# Designing a minibinder for FliW

The target is FliW, a bacterial flagellar assembly factor.

Target sequence: MWHQTCRKEPSTEVERRMKIRTRQFGEIEFDEDKVIHFPKGIIGFEDCRRFLVVHDEDYEPFRWLIAVDRQEIGFPVLNPFLAVEDYAQELPNSLVERLFAADELMDLFCVVTLKGEGGRVTINLKSPIVIDYQQKQGEQMVLPSESLPISHPIS

The binder is a helical miniprotein of 63 residues.

Starting sequence: MSRELFEEFIDWFEEEFSRGTDPRETFSALRRILDENPDEFDEEDVSELLKAFVRVYVRHLRR

In silico complex, binder last:
């Protein structure tokens, strides 16, 4: 008779929606579960620990990484394999193994500077960002090769 | 490892990516082969195969 004192509670689980105002896209609305946590932040923005990856079809194949708590902070990122054909040669085996682990959904990005010196578009190949969408975790790492540039031209 | 065997791995990667196999499945299979045959593959062989896997993957990604 123990189940006779239990009643089904109405489901009150409501998916939490968030809104932020971005410089690039104006106001955007998204589910809280799309937030990626960067425990160490990003170089130069170590106090920004929560980011949203935003797709802009007009700027394919770029993505935007927007700081949820400092909404004026956002920067374009690009899969470095699309920018430099032999970039795979610079990756440690451990990173390759993380990227292709069977139980993870991962992205590899590098930060792009759109208005660099002389108006050139450049990509930071030295410090890629790894995002794990299942764990909702992001990490920027610094690759060991001293020859990897921070401002590699991509145009 | 022999050049012939290395080319067999390359052909396998290309076939799997052309077929649309999830690259994580192919990588898991590669990892199993390497782990089950440690006397056949030294550290340099492993590194070469991982880099070749990614190179073939990137070629298909850019298409």
């Amino acid at each position: 008779m123990w189940h006779q004192t239990c009643r089904k509670e109405p489901s009150t689980e409501v998916e939490r929606r968030m809104k932020i105002r971005t410089r690039q896209f104006g106001e955007i609305e998204f589910d809280e579960d799309k937030v990626i946590h960067f425990p160490k932040g990003i170089i130069g923005f170590e106090d920004c620990r929560r980011f949203l990856v935003v797709h802009d079809e007009d700027y394919e194949p770029f993505r935007w990484l927007i700081a949820v708590d400092r909404q004026e902070i956002g920067f374009p990122v690009l899969n470095p394999f699309l920018a430099v054909e032999d970039y795979a040669q610079e990756l440690p085996n451990s990173l390759v193994e993380r990227l292709f682990a069977a139980d993870e959904l991962m992205d590899l990005f590098c930060v792009v500077t759109l208005k660099g010196e002389g108006g050139r578009v450049t990509i930071n190949l030295k410090s890629p960002i790894v995002i794990d969408y299942q764990q909702k975790q992001g990490e920027q790492m610094v690759l060991p090769s001293e020859s990897l540039p921070i401002s590699h031209p991509i145009s | 490892m022999s050049r012939e065997l290395f080319e067999e791995f390359i052909d396998w990667f290309e076939e799997e990516f052309s077929r649309g196999t999830d690259p994580r499945e192919t990588f898991s299979a590669l990892r199993r082969i390497l782990d089950e045959n440690p006397d056949e593959f030294d550290e340099e062989d492993v590194s070469e195969l991982l880099k070749a896997f990614v190179r073939v993957y990137v070629r298909h990604l850019r298409r």

The site spans helices and loops from target F81 to L105, mixing hydrophobic residues (F81, L82, V96, F100) with polar and acidic ones (E85, D86, Q89, N93, E97). Below, residues numbered up to 63 are the binder's, and higher ones are the target's. All structures and binding effects come from computation, not measurement.

## Variant 1

Does Y57N leave the binder's affinity intact?

Prediction: No, affinity drops. Y57, on helix 3, rests against target F100. The smaller, polar asparagine has no steady partner, and binder L61 also loses target L82. A new salt bridge from binder R55 to target D86 does not compensate.

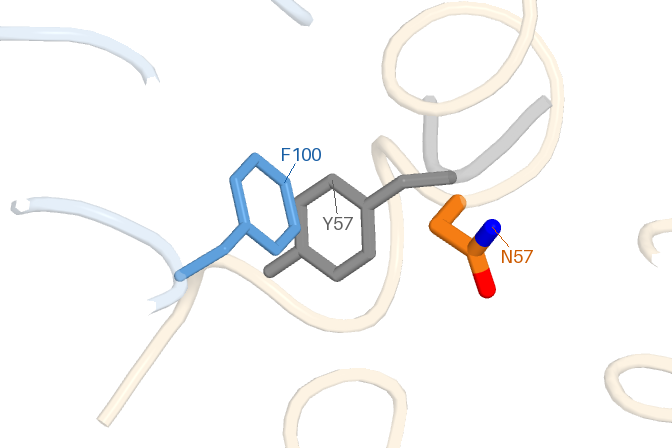
Y57N beside target F100, with the old side chain gray, the new one orange and the target blue. Each close-up shows one of several predicted models, with close polar atoms joined by dashes; the text goes by what most predictions agree on, which may be fewer bonds.

## Variant 2

Does R24W improve binding to the target?

Prediction: No, it is a large regression. R24, on helix 2, lies along target F100, A101 and A102 and hydrogen-bonds to the E104 backbone. The tryptophan variant cannot be placed reliably, perhaps because a bulky ring fits this loop poorly.

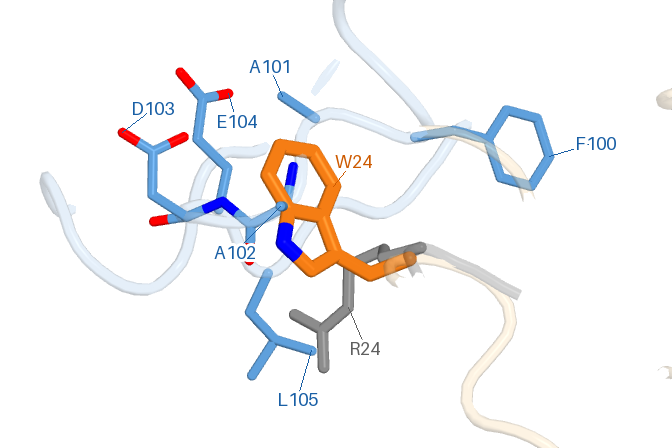
R24W laid onto the earlier design's pose, near target F100, A101, A102 and E104.

## Variant 3

Is K51R bad news for binding?

Prediction: No, neither good nor bad. On helix 3, lysine and arginine both lean against target Q89, so one long, positive side chain seems to stand in for the other. The starting design remains the running best.

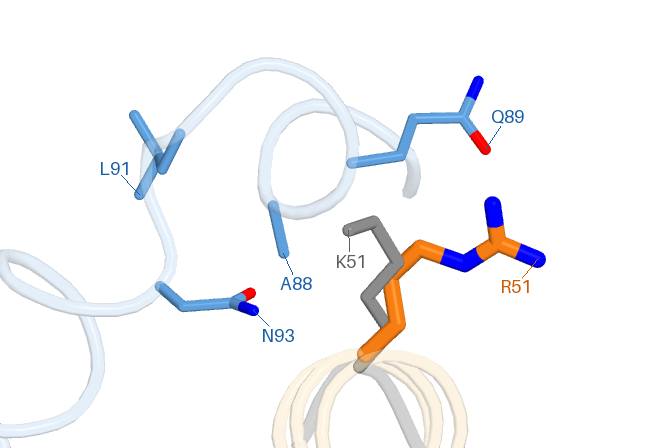
K51R with target A88, Q89, L91 and N93.

## Variant 4

What is the binding outcome of K51Y with Y57K?

Prediction: A large reduction. The original residues touch target Q89 and F100 respectively, whereas the variant has no dependable pose. This pair alone cannot show which edit does the damage.

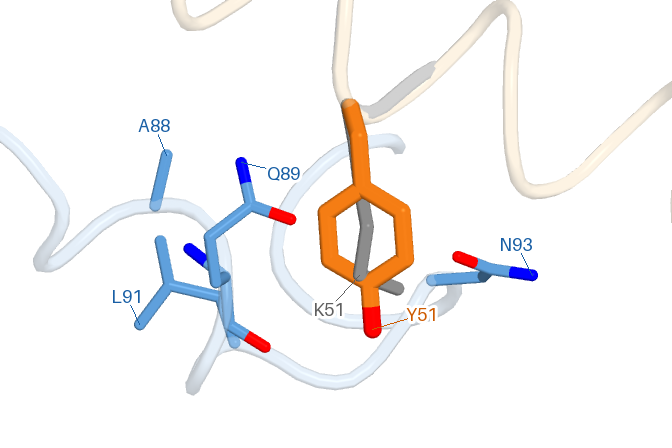
K51Y laid onto the earlier design's pose, near target Q89 and N93.

## Variant 5

Does R24K give the target a stronger partner than the running best?

Prediction: Yes, a stronger partner. Lysine keeps arginine's contacts with target F100, A101, A102 and E104, and adds a hydrogen bond to the A101 backbone. Its compact charged tip may sit better among the loop's carbonyls. R24K is carried forward.

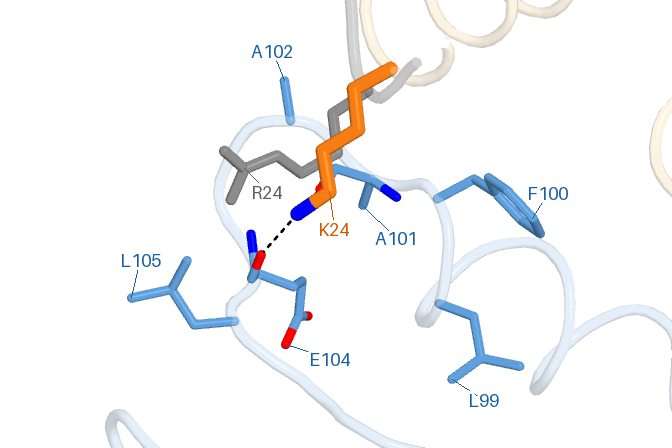
R24K with target F100, A101, A102 and E104.

## Variant 6

Is K24I deleterious to binding?

Prediction: Yes, severely. Isoleucine touches only target A102, giving up the F100 and A101 packing and the backbone hydrogen bonds, although binder R59 now meets target E85. Position 24 apparently needs both reach and a flexible hydrogen-bond donor.

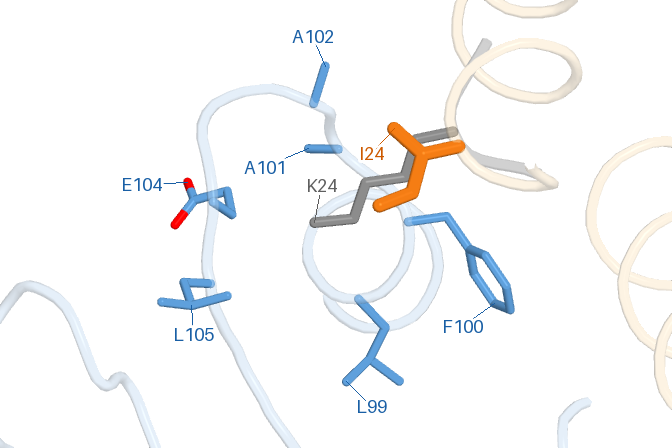
K24I with target F100, A101, A102 and E104.

## Variant 7

Does S47K leave affinity intact?

Prediction: No, affinity drops. S47, on helix 3, hydrogen-bonds to target N93, which lysine only grazes. The longer side chain may be poorly placed for that bond, and a new salt bridge from binder R55 to target D86 does not offset the change.

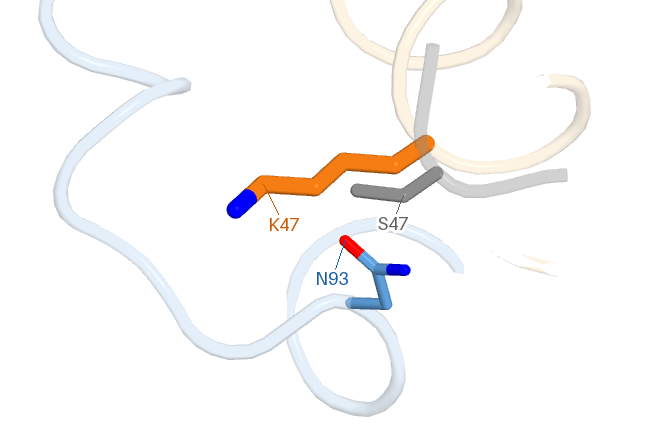
S47K beside target N93.

## Variant 8

Does F27Y with F53W represent an improvement in binding?

Prediction: No, a large regression. F27, on helix 2, contacts target E97 and F100, while F53, on helix 3, also meets F100. With both enlarged, no reliable pose emerges. Crowding is plausible, but neither edit is isolated.

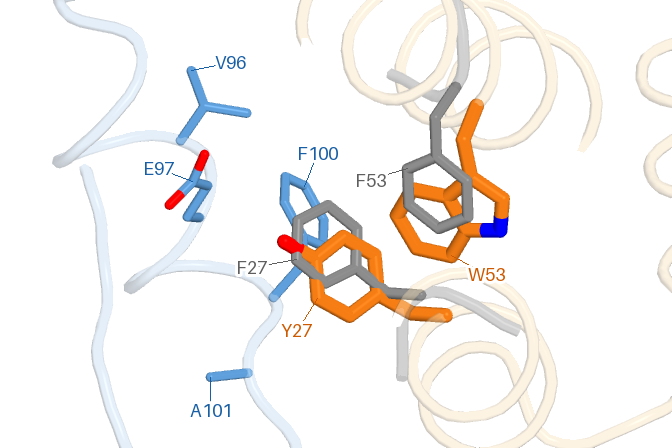
F27Y and F53W with target V96, E97, F100 and A101.

## Variant 9

Is F27H with R62Y bad news for binding?

Prediction: Yes, very bad news. H27 still touches target E97 and F100 and gains a hydrogen bond to E97. At the end of helix 3, Y62 rests on target L82 but loses arginine's hydrogen bonds to the F81 and L82 backbone. Elsewhere, binder L50 gains target V96, and R59 replaces V58 against target E85. Either the lost bonds or the more polar ring at 27 could be responsible.

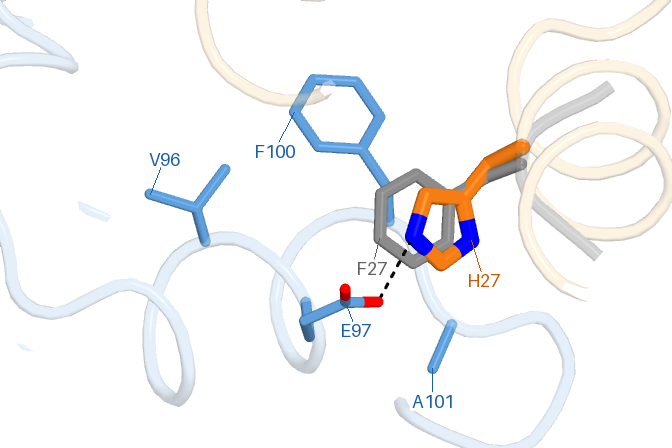
F27H with target V96, E97, F100 and A101.

## Variant 10

What is the binding outcome of F53V?

Prediction: A large reduction. F53 presses against target F100, while valine holds no steady contact, probably because it is too short. New contacts from binder F27 to target V96 and from R59 to target E85 do not make up the loss.

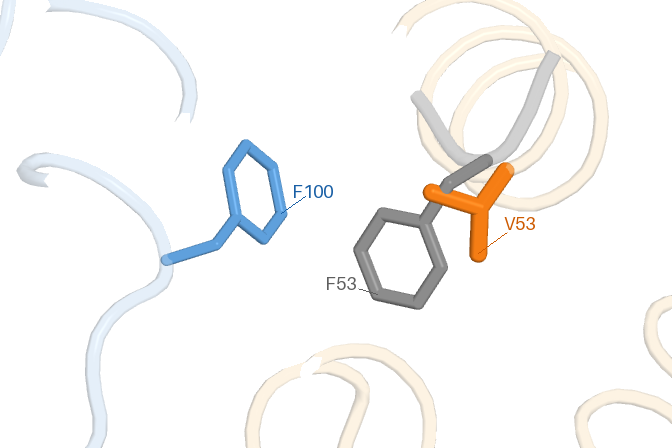
F53V beside target F100.

## Variant 11

Does Y57K give the target a stronger partner than the running best?

Prediction: No, a much weaker one. Lysine replaces a ring that lies against target F100, and the pose becomes uncertain. Together with Y57N, this suggests that aromatic packing matters here. Y57K may also suffice to explain variant 4.

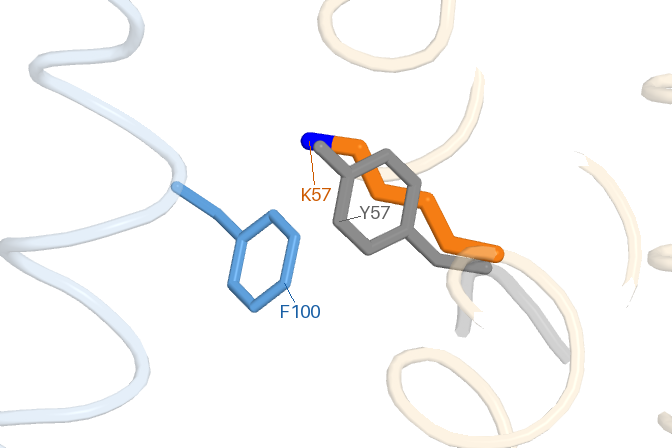
Y57K beside target F100.

## Variant 12

Is E44D with K51T deleterious to binding?

Prediction: No, it is advantageous. Position 44, on helix 3, has no steady target contact before or after. T51 keeps target Q89, adds a hydrogen bond to its backbone and reaches D86. Binder R55 forms a salt bridge with target D86, L50 gains V96, and V58 trades E85 for L82, while S47 loses its bond to N93. The contacts point toward threonine, but neither edit is tested alone. Both are carried forward.

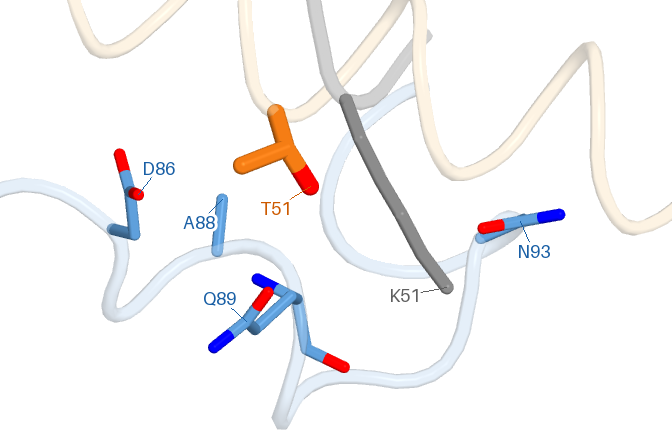
K51T with target D86, A88, Q89 and N93.

## Variant 13

Does F53E with V54W leave affinity intact?

Prediction: No, affinity drops sharply. F53 contacts target F100, and neighbouring V54 nestles against F81, A88 and F100. The variant has no trustworthy pose. A charge on this hydrophobic patch, excess bulk, or both may be the cause.

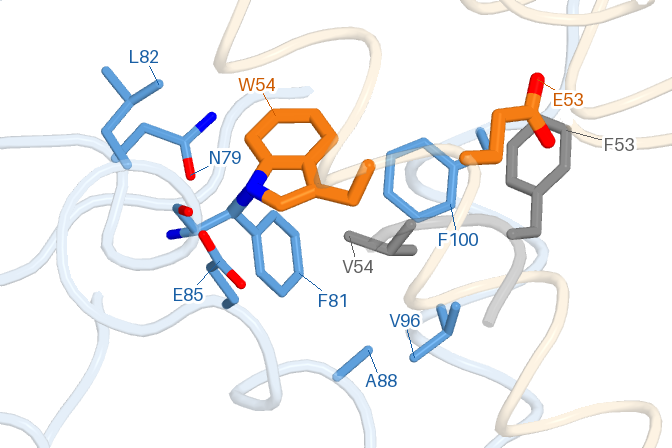
V54W and F53E with target F81, A88, V96 and F100.

## Variant 14

Does E7Q improve binding?

Prediction: No, binding is neither better nor worse. At this helix 1 position, neither side chain steadily touches the target, which likely explains why removing the charge matters little. The running best keeps E7.

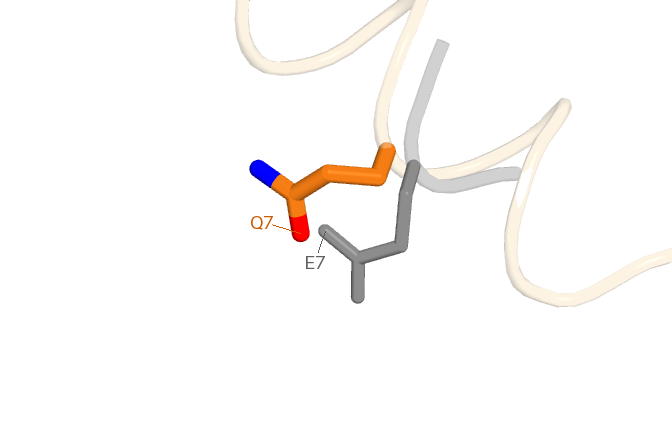
E7Q, with no target residue close enough to draw.

## Variant 15

Is L50Y bad news for binding?

Prediction: No, it is very good news. On helix 3, tyrosine preserves leucine's packing against target N93, V96 and E97 and adds a hydrogen bond to E97. Binder F27 also regains V96. A ring tipped with a hydroxyl seems well suited to this partly hydrophobic, partly polar surface. L50Y is carried forward.

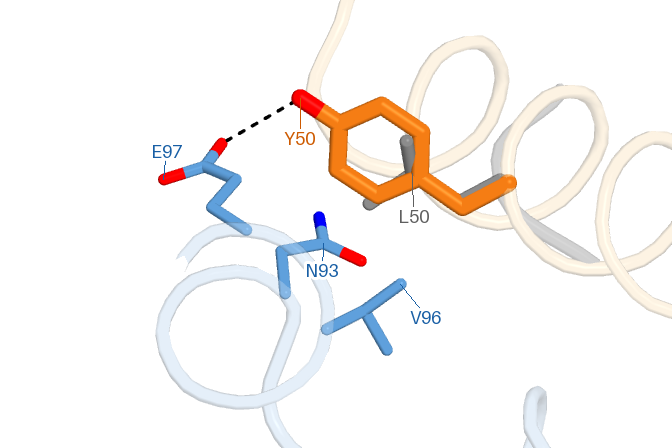
L50Y with target N93, V96 and E97.

## Variant 16

What is the binding outcome of S47Q with Y50K?

Prediction: A large reduction. In the running best, S47 only brushes target Q89 and N93, whereas Y50 engages N93, V96 and E97. The variant cannot be positioned with confidence. Losing tyrosine is the likelier cause, though the pair does not prove it.

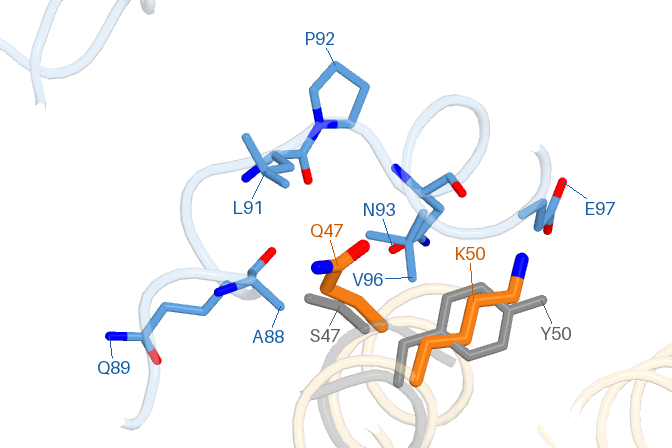
Y50K and S47Q laid onto the earlier design's pose, near target Q89, N93, V96 and E97.

## The overall best

Variant 15, carrying R24K, E44D, L50Y and K51T, is predicted to bind far better than the starting design, with a confidently modelled interface.

Final sequence: MSRELFEEFIDWFEEEFSRGTDPKETFSALRRILDENPDEFDEDDVSELYTAFVRVYVRHLRR

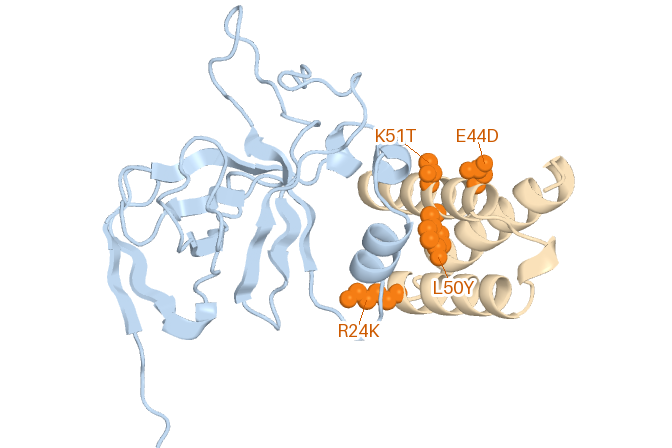
The final complex, with the target pale blue, the binder pale orange and side chains that differ from the start as orange spheres.

## What FliW wants from a binder

The predictions favor aromatic binder residues F27, F53 and Y57 around target F100, with compact, hydrophobic V54 and V58 against target F81. They prefer lysine at 24 to bond with the target's loop backbone, and tyrosine at 50 to combine packing with a hydrogen bond to target E97. Threonine at 51 appears to suit target Q89, though it is tested only alongside E44D.

In the final model, binder arginines supply further polar contacts: R31 pairs with target E97, R55 with E85 and D86, R59 with E85, and R62 with the L82 backbone.

The predictions disfavor hydrophobic replacements at 24, loss of the ring at 53 or 57, and lysine at 47. Paired edits also caution, less conclusively, against enlarging 27, 53 or 54, placing histidine at 27 or lysine at 50, and replacing R62.